A binder for this site on YjcF, a putative N-acetyltransferase from Clostridiaceae, must cover a tyrosine-rich helix, pair with exposed backbone and fit among hydrophobic side chains, all while accommodating the charged residues nearby. The binder here is an antibody Fv whose long CDR-H3 supplies most of the interface.

Target sequence, possibly a single domain: MKDITYKYINYKDEKFKQVMYLRYYILFEPYNKIEKYKYDDLDSISIHLVALDKDKVIGYSRMTNTNGKGKITNVLVSIEYVNRGIGFEMMKKHIIKAKEDNMSYIYLSARLDTVNFYKKVGFQCEDKVRISERSGLPLQKMYISYL

Starting antibody: VH: EVQLVESGGGLVQPGGSLRLSCAASGFSFDMSAMNWVRQAPGKGLEWVGEIDAEVMSGTTHYAESVKGRFTISRDDSKNSLYLQMNSLKTEDTAVYYCARGGPNVVVFNDGVVGDFPWGQGTTVTVSS VL: DIVMTQTPLSLSVTPGQPASISCKSSQSLLAIKLKYALNWVLQKPGQSPQRLIYEASRRFSGVPDRFSGSGSGTDFTLKISRVEAEDVGVYYCMQTLEGTTFGQGTKLEIK

All structures and binding changes described here are computational predictions, not observations. Antibody residues are marked HC (heavy chain) or LC (light chain) and numbered sequentially along each chain; unmarked residues belong to the target. Each round mutates the best design so far, called the reference, and is compared with it.

## Round 1: Late CDR-H3

HC G114K with HC F116D is predicted to be beneficial, and the pair enters the reference. HC Lys114 rests against Pro30, which the glycine only grazed, while HC Asp116 gives up the phenylalanine's packing against Tyr25. The added reach toward Pro30 may help, but neither mutation can be credited alone.

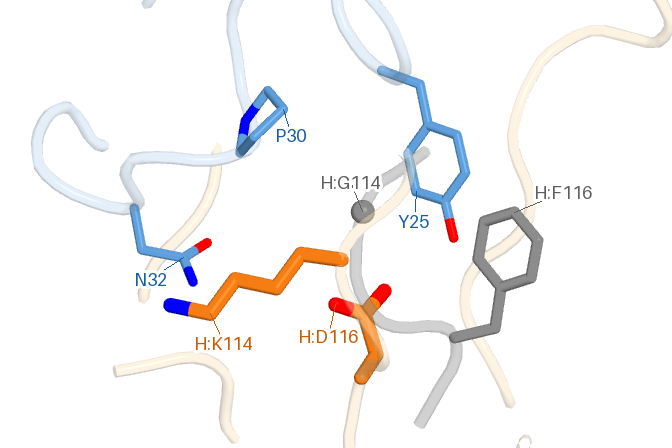
HC G114K and F116D near Tyr25, Pro30 and Asn32, with old side chains gray, new ones orange and target residues blue. Here and below, any dashes link polar atoms that lie close in one sampled model; a bond that most other predictions lack is treated as absent in the text.

## Round 2: HC 56, 108 and 111

Combining HC M56S, F108V and G111S ranks far lower, so the reference stands. In the reference, HC Met56 covers Gln18, Tyr21 and Lys56, and HC Phe108 nestles among Val75, Leu76, Val77, Thr114, Phe117 and Tyr118. The variant yields no reliable structure, but shrinking these hydrophobic side chains plausibly leaves both sites underfilled.

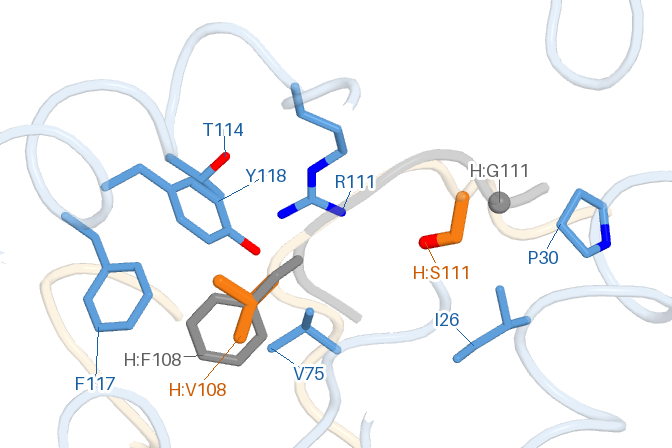
HC F108V and G111S with Ile26, Val75, Arg111, Phe117 and Tyr118.

## Round 3: HC 53 and 105

The predicted effect of HC A53Y plus V105L is strongly negative, and both are discarded. HC Ala53 fits against Tyr21, whereas the tyrosine lies against Lys56, and the hydrogen bond from HC Asp52 to Tyr21 disappears. HC Leu105 trades the valine's contacts with Val77 and Ser78 for Leu22. One or both positions probably lack room for extra bulk.

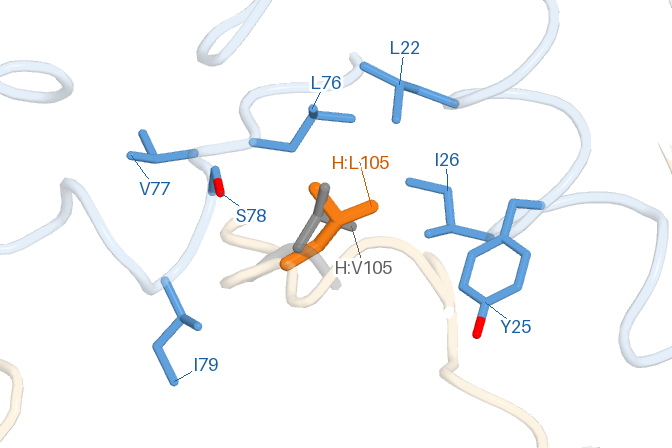
HC V105L among Leu22, Leu76, Val77 and Ser78.

## Round 4: HC 55 and 109

HC V55S with N109Q underperforms badly in silico and is dropped. HC Ser55 still touches Lys17 but loses the valine's packing against Gln18 and Tyr21, and HC Asp52 also releases Tyr21. HC Gln109 bonds to the backbone of Ile72, Asn74 and Val75 instead of to Tyr118. These new bonds apparently cannot offset an uncovered helix or the strain of fitting a longer amide.

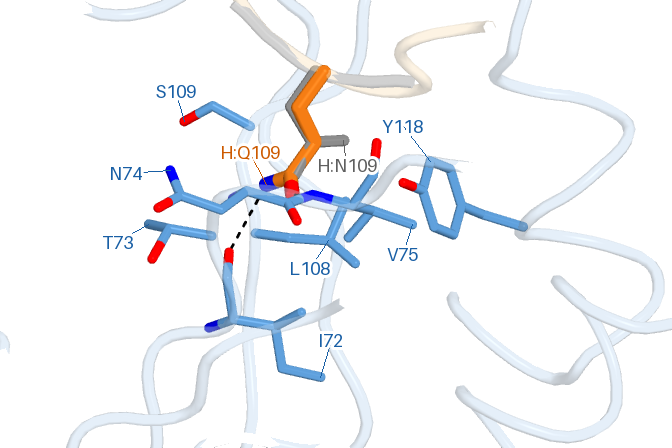
HC N109Q beside Ile72, Asn74, Val75 and Tyr118.

## Round 5: HC 52, 101 and 110

Together, HC D52A, G101I and D110E are predicted to be deleterious and are not kept. HC Ala52 cannot hydrogen-bond to Tyr21, and HC Ile101 finds no stable partner. HC Glu110 retains the bonds to Ser132 and Ser135 and adds a salt bridge to Arg134, but the bridge from HC Arg100 to Glu29 breaks. The polar losses may outweigh the gain.

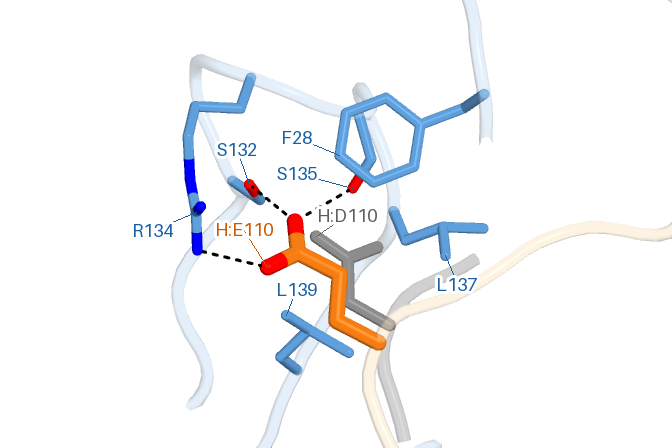
HC D110E with Phe28, Ser132, Arg134 and Ser135.

## Round 6: LC 31 and 35

LC A31P with K35R ranks higher and becomes the reference. Neither new residue holds a lasting contact, whereas LC Ala31 touched Ile79 and LC Lys35 lay against Asp113, near the like-charged Arg111. Meanwhile, LC Lys33 leaves the vicinity of Lys120 to meet Val82 and the Glu80 backbone. A rearranged loop with less charge repulsion is a plausible explanation.

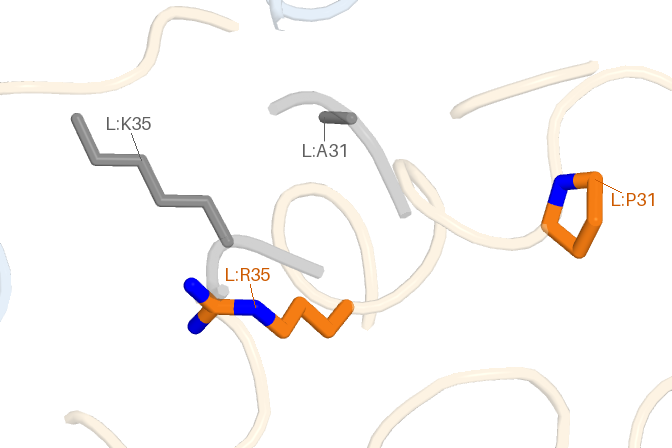
LC A31P and K35R, with the previous binder superimposed on the new pose and no target residue near enough to draw.

## Round 7: HC 108 and LC 58

HC F108M with LC R58Y is predicted to be neutral, leaving the reference unchanged. HC Met108 preserves packing against Val75, Thr114 and Phe117 but covers less of the pocket than phenylalanine. LC Tyr58 removes a positive charge beside Arg111 and hydrogen-bonds to Asp113. Both mutations may be harmless, or their effects may cancel.

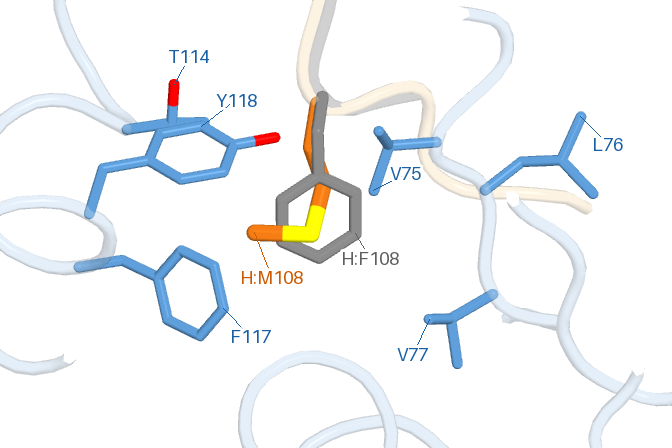
HC F108M among Val75, Val77, Thr114, Phe117 and Tyr118.

## Round 8: Early CDR-H3

HC G101R plus P103M ranks about level with the reference and is not adopted. HC Met103 keeps only Tyr25 from the proline's contacts with Tyr21, Leu22 and Tyr25. HC Arg101 gains a hydrogen bond to Tyr21, perhaps making up the difference.

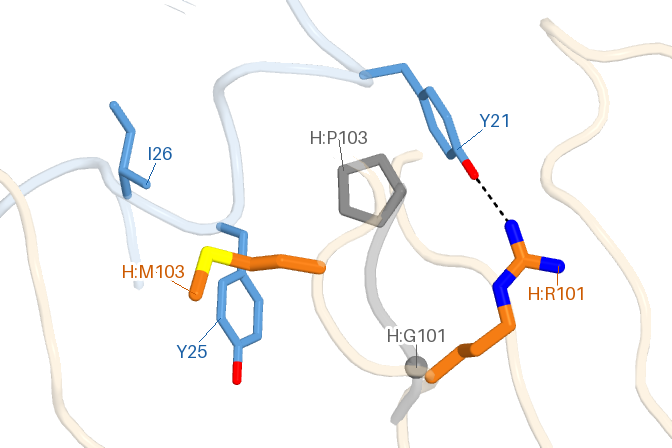
HC G101R and P103M near Tyr21, Tyr25 and Ile26, with the previous binder superimposed on the new pose.

## Round 9: HC 28 and 108

The predicted effect of HC S28N with F108W is negligible, so the reference stays. HC Asn28, like the serine, engages Tyr24 and the backbone around Glu35. HC Trp108 keeps the backbone bonds to Val75 and Arg111 and most of the packing, though not against Leu76 or Tyr118. The pocket seems to accept a larger ring.

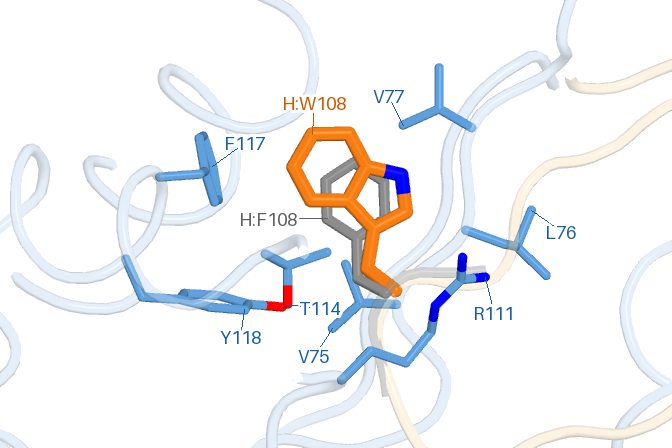
HC F108W with Val75, Arg111, Thr114, Phe117 and Tyr118.

## Round 10: HC 110 and 112

HC D110S with V112I is predicted to be strongly deleterious and is rejected. HC Ser110 still bonds to Ser135 but loses Ser132, along with the aspartate's charge. HC Ile112 adds packing against Pro30 and Tyr31 yet forfeits the backbone bond to Ile26. Extra nonpolar contact appears a poor substitute for these directional bonds.

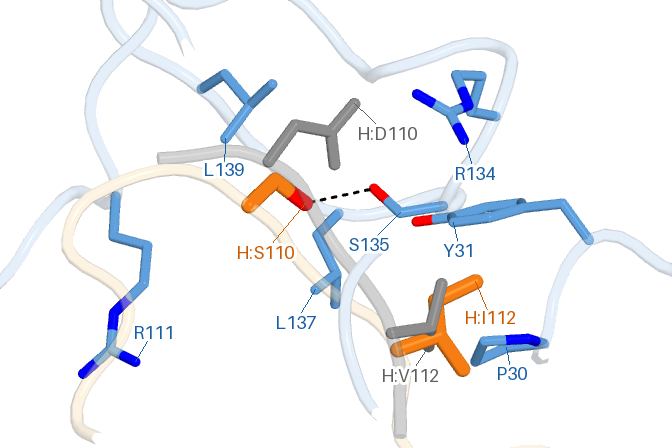
HC D110S and V112I near Pro30, Tyr31, Ser135 and Leu139.

## Round 11: HC 101 and 104

HC G101K plus N104D roughly matches the reference in silico and is not retained. HC Lys101 finds no steady partner, and HC Asp104 meets Ile79 just as the asparagine does. Because that hydrogen bond joins backbone to backbone, it probably depends little on the side chain.

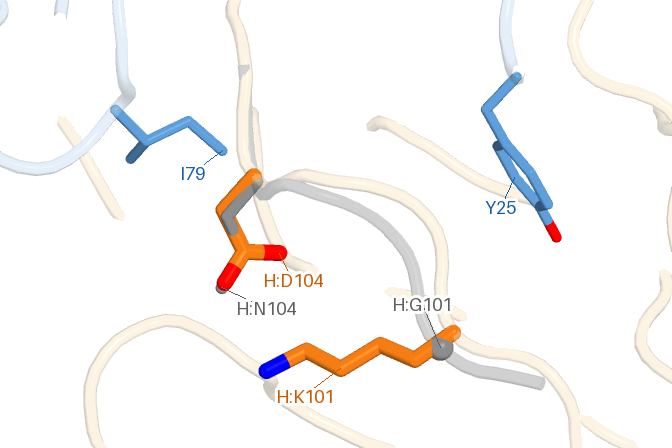
HC G101K and N104D beside Tyr25 and Ile79.

## Round 12: HC 33, 104 and 111

The combination of HC A33L, N104R and G111S outperforms the reference in silico and replaces it. HC Leu33, like the alanine, merely brushes Tyr21, and HC Arg104 preserves the Ile79 contacts. HC Ser111 exchanges the glycine's backbone bond to Arg111 for packing against Ile26. These modest changes do not clearly explain the gain, but the result suggests that this serine is not the main problem in round 2.

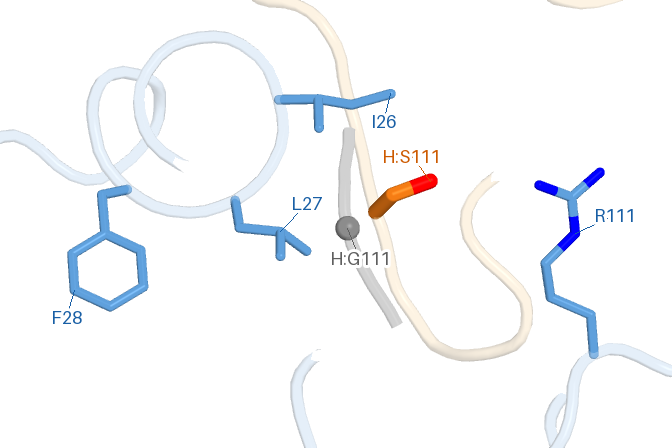
HC G111S with Ile26, Leu27, Phe28 and Arg111.

## Round 13: HC 57, HC 109 and LC 34

HC S57G, HC N109D and LC L34G are together predicted to be neutral, and none is kept. HC Asp109 swaps the asparagine's bond to Tyr118 for bonds to the Asn74 and Val75 backbone, apparently an even exchange. Neither glycine makes substantial contact.

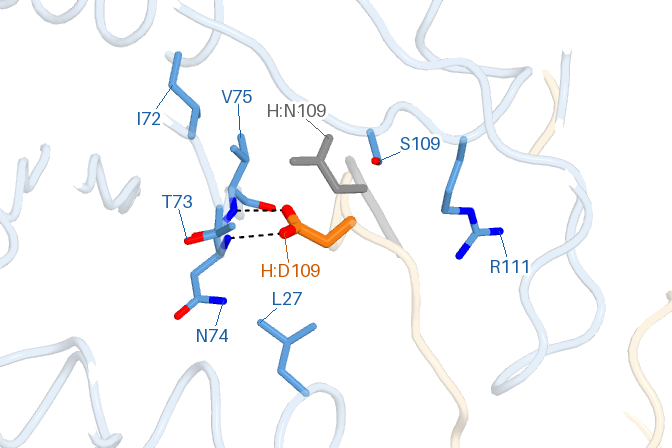
HC N109D near Thr73, Asn74 and Val75.

## Round 14: LC 33 and 34

LC K33P with L34G ranks about the same, and the reference holds. LC Lys33 touches Ile79, Glu80 and Val82, whereas both new residues only skim Asp113. New hydrogen bonds elsewhere, including one from the LC Pro31 backbone to Asn83, may compensate.

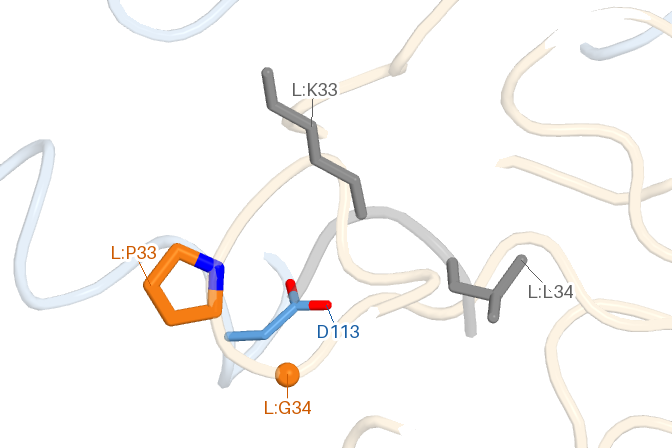
LC K33P and L34G near Asp113, with the previous binder superimposed on the new pose.

## Round 15: HC 109 and LC 30

HC N109D with LC L30Q has little predicted effect and is set aside. HC Asp109 again leaves Tyr118 for the Asn74 and Val75 backbone, while LC position 30 has no steady contact before or after. The Tyr118 bond therefore looks replaceable.

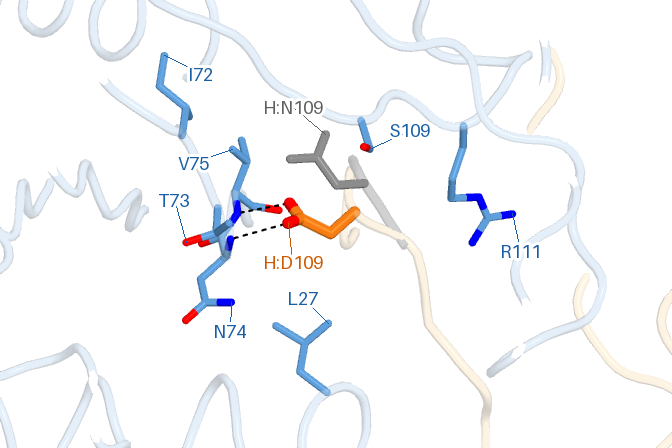
HC N109D with Thr73, Asn74, Val75 and Arg111.

## The resulting design

The best design comes from round 12 and ranks far higher than the start, with a confidently predicted interface. It carries HC A33L, N104R, G111S, G114K and F116D, plus LC A31P and K35R.

Final antibody: VH: EVQLVESGGGLVQPGGSLRLSCAASGFSFDMSLMNWVRQAPGKGLEWVGEIDAEVMSGTTHYAESVKGRFTISRDDSKNSLYLQMNSLKTEDTAVYYCARGGPRVVVFNDSVVKDDPWGQGTTVTVSS VL: DIVMTQTPLSLSVTPGQPASISCKSSQSLLPIKLRYALNWVLQKPGQSPQRLIYEASRRFSGVPDRFSGSGSGTDFTLKISRVEAEDVGVYYCMQTLEGTTFGQGTKLEIK

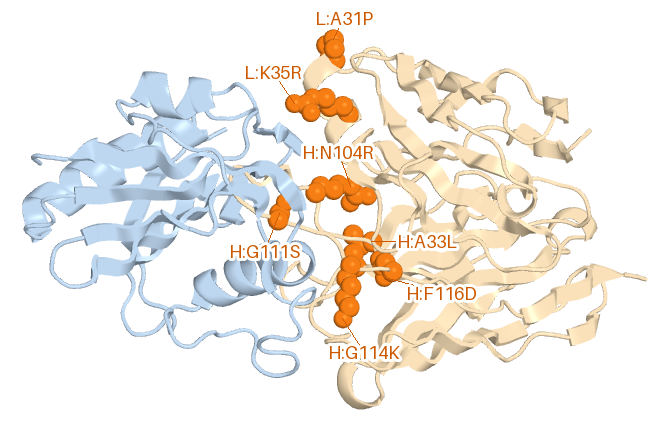
The final complex, with the target pale blue, the binder pale orange and side chains that differ from the start as orange spheres.

Because the mutations come in groups, preferences at single positions remain inferences. The predictions favor a CDR-H3 anchored by backbone bonds from HC 104, 106, 108 and 112 to Ile79, Val77, Val75 and Ile26, respectively. HC 108 suits a large hydrophobic side chain such as phenylalanine, with methionine or tryptophan tolerated. HC 109 accepts asparagine or aspartate, and HC 110 suits a carboxylate reaching Ser132 and Ser135. Around Tyr21, the favored arrangement combines a hydrogen bond from HC Asp52 with nonpolar cover from HC Ala53, Val55 and Met56.

The predictions disfavor combinations that shrink HC 55, 56 or 108, enlarge HC 53, 105, 109 or 112, or remove the carboxylate at HC 52 or 110. They also suggest keeping the positive charges of CDR-L1 away from Arg111 and Lys120.